# Antibody Fv design against a methyltransferase type 11 domain-containing protein

The target was a methyltransferase type 11 domain-containing protein from unclassified Nitrososphaerota.

Target sequence: MVKHWFHSYLLQHYSKNRSLVLDVGCAMRPYNDDYQCKYIGLDLPTRSYEGLKPDIFSDGSKLPFQDNIFDLLVSYAVIPYVKNVDKLLQEMHRVLKPKGIAVIIIMNLRGLALHPDTDFKNRYSSTRLNQKLEEHKFKSVIEKNIIAWFWSNYYNWTSVYAYAVVTPRK

Starting Fv, numbered sequentially along each chain: VH: EVQLVESGGGLVQPGGSLRLSCAASGFNFDDDLLTWVRQAPGKGLEWVSYIHPIVNVAYYADSVKGRFTISRDNSKNTLYLQMNSLRAEDTAVYYCAREHKNSVKRKKEVWGQGTLVTVSS VL: DIQMTQSPSSLSASVGDRVTITCQASQDIGYSLNWYQQKPGKAPKLLIYDAKKLETGVPSRFSGSGSGTDFTFTISSLQPEDIATYYCQQRWSNTWTFGQGTKVEIK

A model of the two together, with the target as the first chain:
Amino acid sequence: MVKHWFHSYLLQHYSKNRSLVLDVGCAMRPYNDDYQCKYIGLDLPTRSYEGLKPDIFSDGSKLPFQDNIFDLLVSYAVIPYVKNVDKLLQEMHRVLKPKGIAVIIIMNLRGLALHPDTDFKNRYSSTRLNQKLEEHKFKSVIEKNIIAWFWSNYYNWTSVYAYAVVTPRK
Amino acid sequence: EVQLVESGGGLVQPGGSLRLSCAASGFNFDDDLLTWVRQAPGKGLEWVSYIHPIVNVAYYADSVKGRFTISRDNSKNTLYLQMNSLRAEDTAVYYCAREHKNSVKRKKEVWGQGTLVTVSS
Amino acid sequence: DIQMTQSPSSLSASVGDRVTITCQASQDIGYSLNWYQQKPGKAPKLLIYDAKKLETGVPSRFSGSGSGTDFTFTISSLQPEDIATYYCQQRWSNTWTFGQGTKVEIK
Repeated sequence: MVKHWFHSYLLQHYSKNRSLVLDVGCAMRPYNDDYQCKYIGLDLPTRSYEGLKPDIFSDGSKLPFQDNIFDLLVSYAVIPYVKNVDKLLQEMHRVLKPKGIAVIIIMNLRGLALHPDTDFKNRYSSTRLNQKLEEHKFKSVIEKNIIAWFWSNYYNWTSVYAYAVVTPRK
Repeated sequence: EVQLVESGGGLVQPGGSLRLSCAASGFNFDDDLLTWVRQAPGKGLEWVSYIHPIVNVAYYADSVKGRFTISRDNSKNTLYLQMNSLRAEDTAVYYCAREHKNSVKRKKEVWGQGTLVTVSS
Repeated sequence: DIQMTQSPSSLSASVGDRVTITCQASQDIGYSLNWYQQKPGKAPKLLIYDAKKLETGVPSRFSGSGSGTDFTFTISSLQPEDIATYYCQQRWSNTWTFGQGTKVEIK
């Protein structure tokens, strides 16, 4: 699996000034070396962790953490596969610190259409992803870094990915 | 150099309580994953509990759930096991261990020498 | 909890023999299995992690294989110092169950 250069960049960028990240749906941790802070990987038990594996096996709809413990959350390629997105987002909101950031990366409608044999549970455009996040008391982070801002907007319009960087209203 | 030393074992009556301690020397507990394993006389190993190094999430074997509580105090470099409502079947040597870490900073697994807990009338 | 069943419960073999121990999980655990050696009166020692990876300082005569539910631990040429009880342990779930152990003796 080839790492996406911009996703590597984003994860490095947002973790640089953070203390503790939760990677929800970390799989075999393909971006493990990109994180610049303490890292907790979480996923469901699966059959094929031949490489790096999650630190904790759990369902994202009931996270085994106390409130307000993480200052960064990452949800990369998770939401299309999750049965109950509302519970996932509620739990993400709960465990994230008031000034924390969630970085959410999904395949958008164009990307999902390229994989017609996959049984996706949820299909979101960039617009619907942001609306869903607002429903769960998240607000968009104003991006000050010109590289992150430019390429996030460029890829949201031109690629198979949608990006959201949000903070909880608490 | 790198050591774990258990203490707090002894003779206790059924229904009683004990608190085991496991002190580290030669390293700090920072992000190390720590566990308790016990072995009854003449029996095999039984995993008891572990606690996550960063977020204090703890897991327990069904045989001890609700009666035992694992905790850690990184400032004292010490792992604890609070054992309540003790039963004869809890009689065992209790080991603490630091789990190996196969990452950039490789850490070899470390075990203590064990402390004997005897639950008898 | 995931149940781990070892076979055999004990065995006797001669120095130089190939020794094989199996471990079966009650569900698919991928590669999340460790093998431990324990000598009488001593703490356990990790030999193999993630089903097949050798821990630092462990002699190469020890090996592990398998995935899913069926796992095998092998001593390619039994040495006198290998007299011990061997345990498998699953690390798949949030509870880490051991097998019941296999006692290895010299004839």

All structures and binding effects described here were predicted by a model, and experiments might show something different.

Variant 1. Heavy p.Val57Pro and light p.Asn94Gln made predicted affinity fall. Heavy Val57 had rested against target Phe65, and light Asn94 had hydrogen-bonded to the backbone of target Phe57. The variant could not be placed reliably on the target, so its contacts were unknown. Proline may have distorted CDR-H2, or the longer glutamine may have overshot the backbone partner. The starting design was kept.

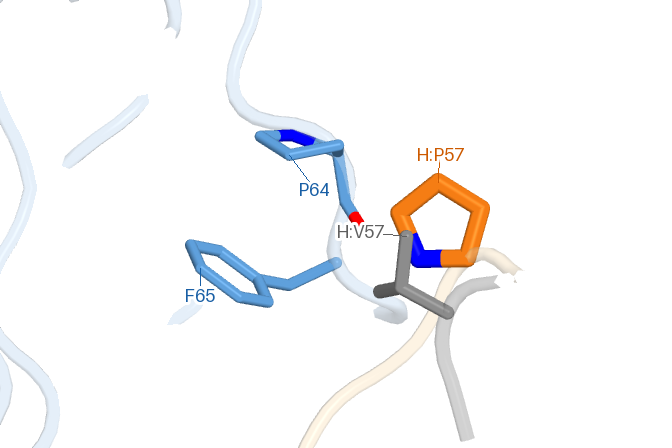
Heavy p.Val57Pro is shown near target Pro64 and Phe65, with the variant laid onto the earlier pose, the old side chain gray, the new one orange and target residues blue. The close-ups each come from a single predicted structure, whose polar contacts are dashed; the discussion ignores those that don't recur across predictions.

Variant 2. With light p.Tyr31Ser and light p.Asn94Leu, predicted affinity fell. Light Tyr31 had both packed against target Glu50 and hydrogen-bonded to it. Serine offers much less reach and surface, and a leucine side chain cannot make the hydrogen bond that light Asn94 had made to target Phe57. Either loss could have mattered, but no trustworthy pose emerged to show which. The starting design remained the best so far.

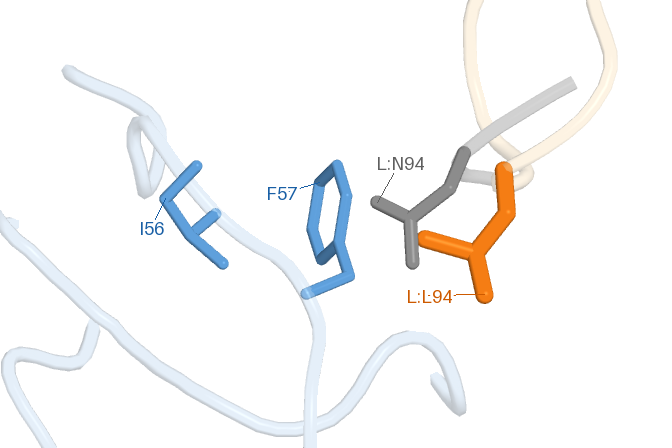
Light p.Asn94Leu is shown beside target Ile56 and Phe57.

Variant 3. Heavy p.Asn102Pro came with light p.Ser93Gly, and predicted affinity rose. Heavy position 102 had no stable target contact before or after, and light position 93 only grazed target Phe57 in both designs. Light Asp28 even lost its packing and salt bridge with target Arg47, so the contacts did not explain the gain. Proline restricts a backbone and glycine frees it, which made a shift in loop shape one possibility. Both changes were carried forward.

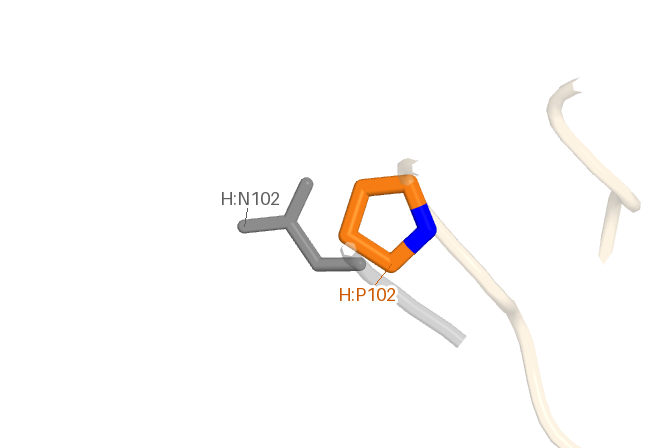
Heavy p.Asn102Pro is shown, with no target residue near enough to draw.

Variant 4. Two CDR-H3 changes, heavy p.His100Pro and heavy p.Ser103Gly, brought a rise in predicted affinity. Neither old residue had held a steady contact, and heavy Pro100 made none either. Heavy Gly103, however, formed a hydrogen bond from its backbone to target Asn32. Glycine may have allowed the loop to turn toward the target while proline steadied it, though their shares could not be separated. Both were kept.

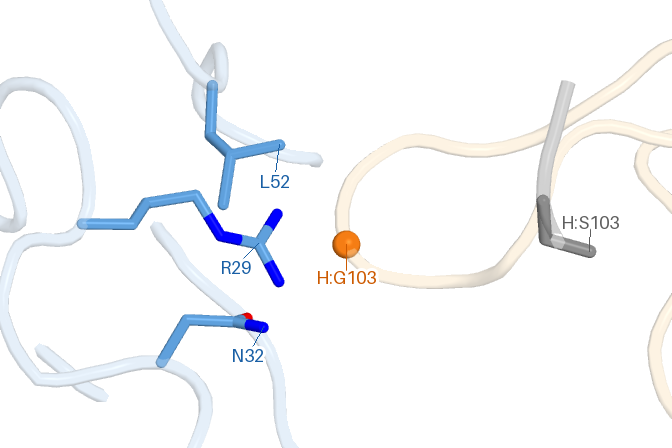
Heavy p.Ser103Gly is shown with target Arg29, Asn32 and Leu52, the old binder laid onto the new pose.

Variant 5. After light p.Gly30Lys and light p.Asn94Asp, predicted affinity fell sharply. In the best design so far, light Gly30 brushed target Ser48, while light Asn94 lay against target Phe57 and hydrogen-bonded to its backbone. The variant's binding position was too uncertain to read. Aspartate lacks asparagine's side-chain hydrogen-bond donor, and lysine may have brought unwelcome bulk and positive charge near target Arg47. Both changes were dropped.

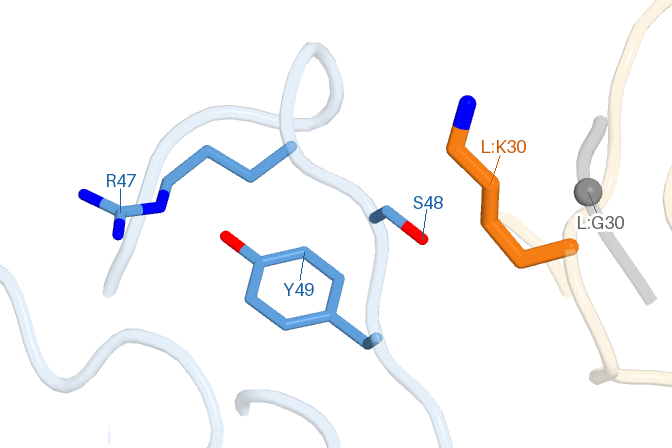
Light p.Gly30Lys is shown near target Arg47, Ser48 and Tyr49.

Variant 6. Heavy p.Val55Ile and heavy p.Val57Ile each added one carbon, and predicted affinity fell. Heavy Val55 had sat against target Ile40, Phe65, Ile69 and Phe70. Isoleucine there gained target Ile56 but gave up Ile69 and Phe70. At heavy position 57, isoleucine kept target Pro64 and Phe65 but lost Ile56. Since the side chains stayed hydrophobic, the likely problem was a poorer fit to the shape of this patch. The valines stayed.

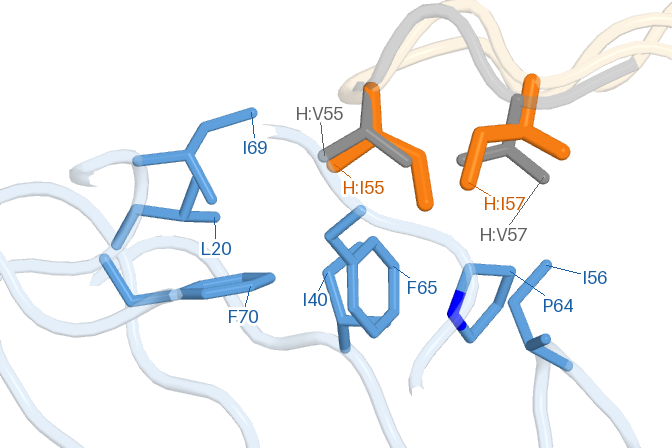
Heavy p.Val55Ile and p.Val57Ile are shown among target Ile40, Ile56, Pro64, Phe65, Ile69 and Phe70.

Variant 7. Pairing light p.Ser32Asp with light p.Asn94Asp produced a large fall in predicted affinity. Light Ser32 had made only glancing contact with target Lys53. An acid might have been expected to suit that lysine, but the variant gave no dependable pose and was discarded. Every replacement of light Asn94 had now ended that way, suggesting that its bond to the target Phe57 backbone mattered, although a second change had always been present.

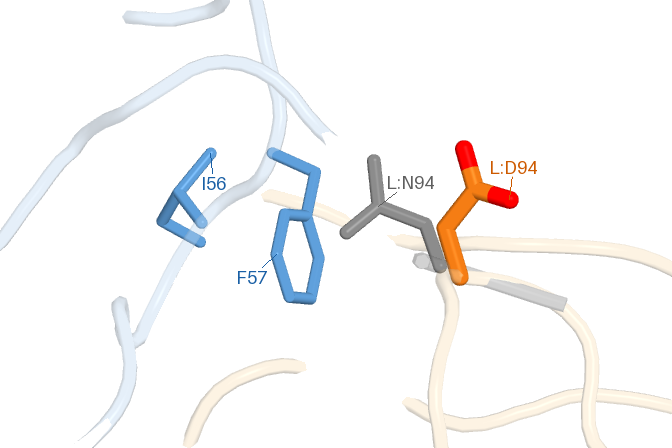
Light p.Asn94Asp is shown next to target Ile56 and Phe57.

Variant 8. With heavy p.His52Ile and light p.Arg91Glu, predicted affinity rose sharply. Heavy His52 had hydrogen-bonded to target Asp55 and packed against Asp55 and Ile56. Isoleucine kept only the Ile56 contact, and nearby heavy Ile54 lost target Ile40. Light Arg91 had skimmed target Lys53, whereas Glu91 hydrogen-bonded to it through its own backbone. Removing a positive charge beside the lysine may have helped, as may giving target Ile56 a fully nonpolar neighbour. Neither change was tested alone, and both entered the best design so far.

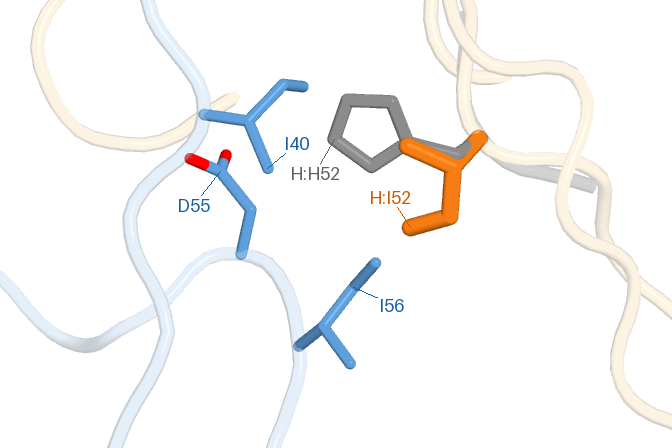
Heavy p.His52Ile is shown with target Ile40, Asp55 and Ile56.

Variant 9. Heavy p.Val55Phe and light p.Ser32Tyr introduced two aromatic rings, and predicted affinity fell steeply. Heavy Phe55 kept valine's partners and added target Leu20, while light Tyr32 turned a marginal contact with target Lys53 into packing against Lys53 and Phe57. Heavy Lys101 also gained a hydrogen bond to the target Tyr39 backbone. However, heavy Ile54 lost target Lys38, heavy Val57 lost target Ile56, and light Glu91 lost its bond to target Lys53. The rings seemed to make their contacts by displacing more useful ones, and neither was kept.

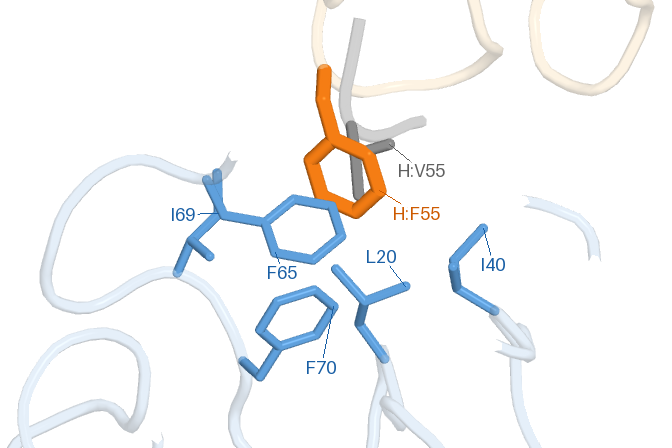
Heavy p.Val55Phe is shown among target Leu20, Ile40, Phe65, Ile69 and Phe70.

Variant 10. Shrinking two side chains through heavy p.Tyr59Ser and light p.Ser32Gly led to a large fall in predicted affinity. Heavy Tyr59 had lightly touched target Ile56 and Pro64, as light Ser32 had target Lys53, and neither replacement held a steady contact. The bond from the light Glu91 backbone to target Lys53 also disappeared. The old residues may have supported the surrounding loops more than their faint contacts suggested, and both were retained.

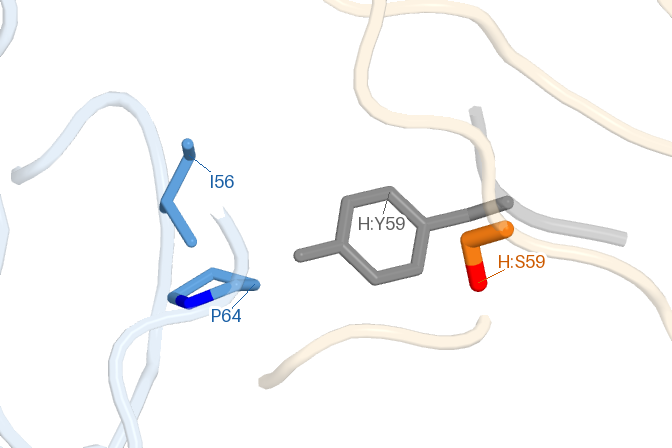
Heavy p.Tyr59Ser is shown near target Ile56 and Pro64.

Variant 11. On its own, light p.Glu91Asp left predicted affinity about level. Aspartate preserved the backbone hydrogen bond to target Lys53 and added a salt bridge to it. The new ion pair brought no clear benefit, perhaps because the cost of removing water from the charges offset their attraction. Light Glu91 stayed in the best design so far.

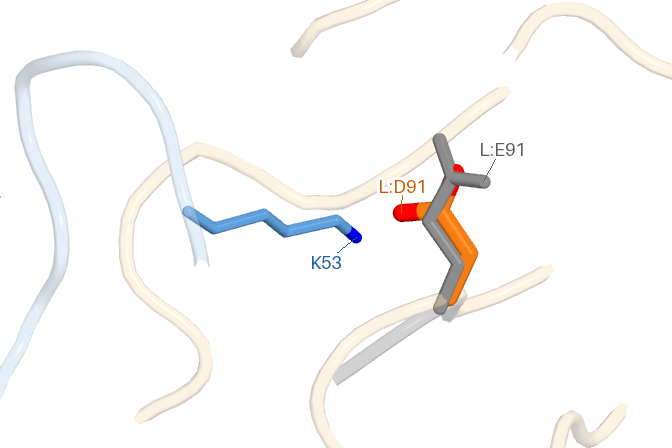
Light p.Glu91Asp is shown beside target Lys53.

Variant 12. Light p.Gly93Arg made little difference to predicted affinity. Glycine had grazed target Phe57, and arginine made similarly faint contact with Phe57 and Pro45. Elsewhere, heavy Lys101 came close to the like charge of target Arg29. Light position 93 appeared to have room for a long side chain but little to offer it, and glycine was kept.

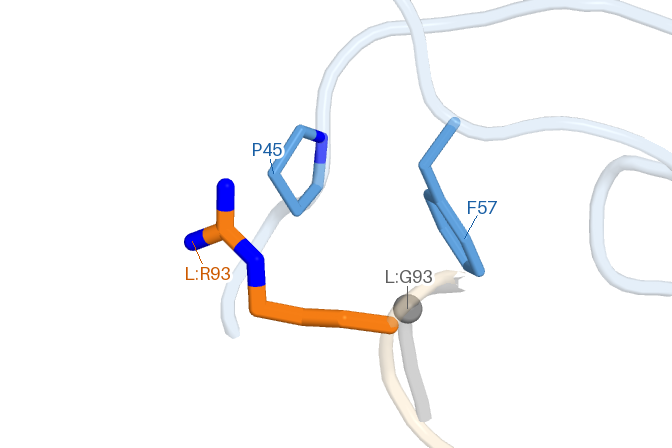
Light p.Gly93Arg is shown with target Pro45 and Phe57.

Variant 13. Under light p.Asp28Gly and light p.Tyr31Pro, predicted affinity held roughly steady. Light Asp28 by then only brushed target Ser48, so glycine gave up little, and light Pro31 lay against target Glu50 as tyrosine had. These CDR-L1 positions seemed tolerant of quite different side chains. The changes were not carried forward.

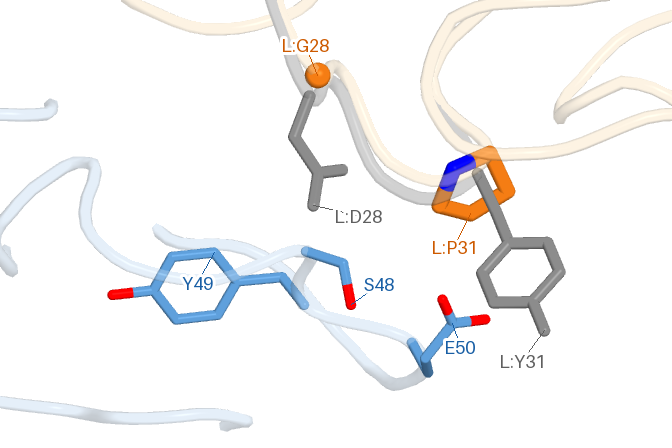
Light p.Tyr31Pro and p.Asp28Gly are shown near target Ser48, Tyr49 and Glu50.

Variant 14. The single change heavy p.Pro53Val made predicted affinity rise. Proline had been in marginal contact with target Ile40, and valine had no stable contact at all, so the effect was probably indirect. Heavy Ile54 regained its packing against target Ile40. Heavy Asp30 formed a salt bridge with target Lys38, while heavy Asp31 exchanged its own salt bridge to that lysine for packing. Releasing the proline's constraint may have let CDR-H2 and the adjacent CDR-H1 settle more favorably. This variant became the best design so far.

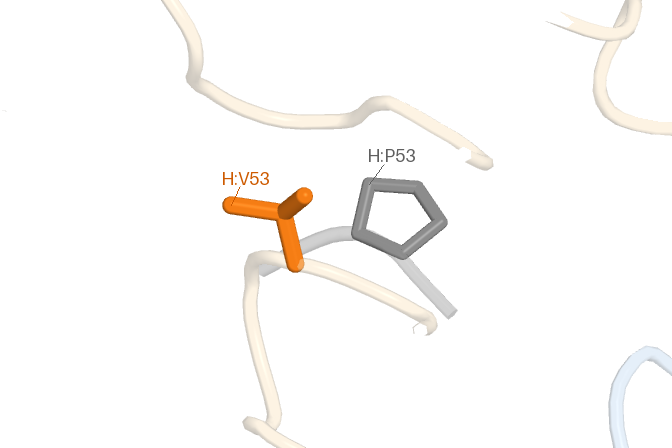
Heavy p.Pro53Val is shown, with no target residue close enough to appear.

Variant 15. When heavy p.Asp30Trp was combined with heavy p.Gly103Arg, predicted affinity fell. Tryptophan reduced the salt bridge with target Lys38 to a glancing contact, although heavy Asp31 took the bridge back. Heavy Arg103 kept the backbone bond to target Asn32, hydrogen-bonded to the target backbone at Asn32, Tyr35 and Cys37, and packed against target Tyr39. It also sat near positively charged target Arg29, while light Glu91 lost its bond to target Lys53 and light Trp92 its packing against target Phe57. The repulsion and these losses may have outweighed the gains, and the variant was set aside.

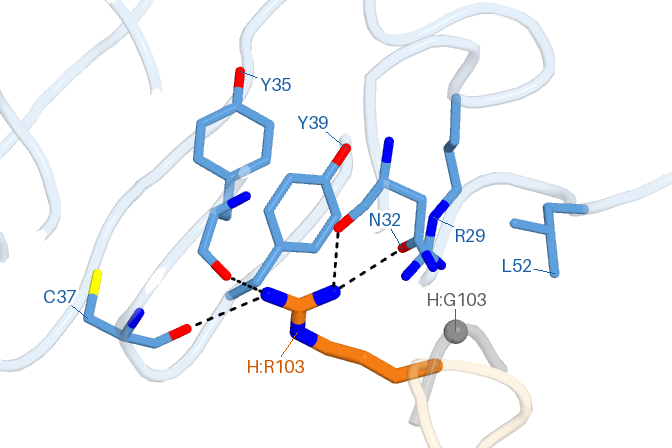
Heavy p.Gly103Arg is shown among target Arg29, Asn32, Tyr35, Cys37 and Tyr39.

Variant 16. Heavy p.Lys101Phe together with light p.Glu91Gln gave a fall in predicted affinity. Heavy Lys101 had only skirted target Tyr39, Ile40 and Asp55, whereas phenylalanine packed against Ile40 and Asp55. Next to it, heavy Pro102 lost a backbone hydrogen bond to target Arg29 that the best design so far possessed. Light Gln91 kept the backbone bond to target Lys53 but lacked the complementary charge. A shifted CDR-H3, a nonpolar ring against an acid, or the missing charge could each have contributed. Neither change was kept.

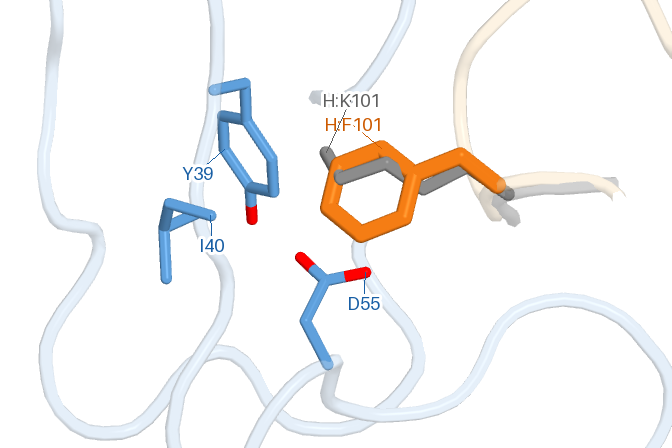
Heavy p.Lys101Phe is shown with target Tyr39, Ile40 and Asp55.

Variant 14 was the best design overall, with predicted affinity far above that of the start. It carried heavy p.His52Ile, p.Pro53Val, p.His100Pro, p.Asn102Pro and p.Ser103Gly, along with light p.Arg91Glu and p.Ser93Gly.

Final sequence: VH: EVQLVESGGGLVQPGGSLRLSCAASGFNFDDDLLTWVRQAPGKGLEWVSYIIVIVNVAYYADSVKGRFTISRDNSKNTLYLQMNSLRAEDTAVYYCAREPKPGVKRKKEVWGQGTLVTVSS VL: DIQMTQSPSSLSASVGDRVTITCQASQDIGYSLNWYQQKPGKAPKLLIYDAKKLETGVPSRFSGSGSGTDFTFTISSLQPEDIATYYCQQEWGNTWTFGQGTKVEIK

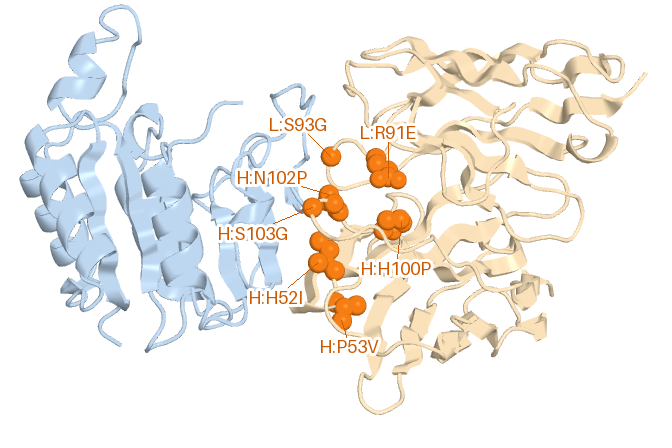
The whole final complex is shown with the target pale blue, the binder pale orange and the side chains that differ from the start as orange spheres.

On the heavy chain, the predictions favored closely fitted aliphatic side chains in CDR-H2. Heavy Ile52, Ile54, Val55 and Val57 covered the hydrophobic surface of target Leu20, Ile40, Ile56, Phe65, Ile69 and Phe70, and valine was preferred to proline at heavy position 53. Acidic heavy Asp30 and Asp31 met target Lys38. The favored CDR-H3 bound through its backbone, with heavy Pro102 and Gly103 reaching target Arg29 and Asn32.

On the light chain, they favored either acid at position 91 beside target Lys53, and the short amide of Asn94 at the target Phe57 backbone. Light Trp92, which was never varied, laid its aromatic surface against target Pro45, Arg47, Tyr49 and Phe57. Light positions 28, 31 and 93 appeared more permissive.

The evidence on what to avoid came from paired changes, so it was less certain for any one position. The predictions disfavored designs that replaced light Asn94 or Ser32, enlarged heavy Val55 or Val57, trimmed heavy Tyr59, or put phenylalanine at heavy position 101 or arginine at 103. Overall, they favored preserving the backbone hydrogen bonds and the snug hydrophobic fit over adding contacts with bulkier side chains.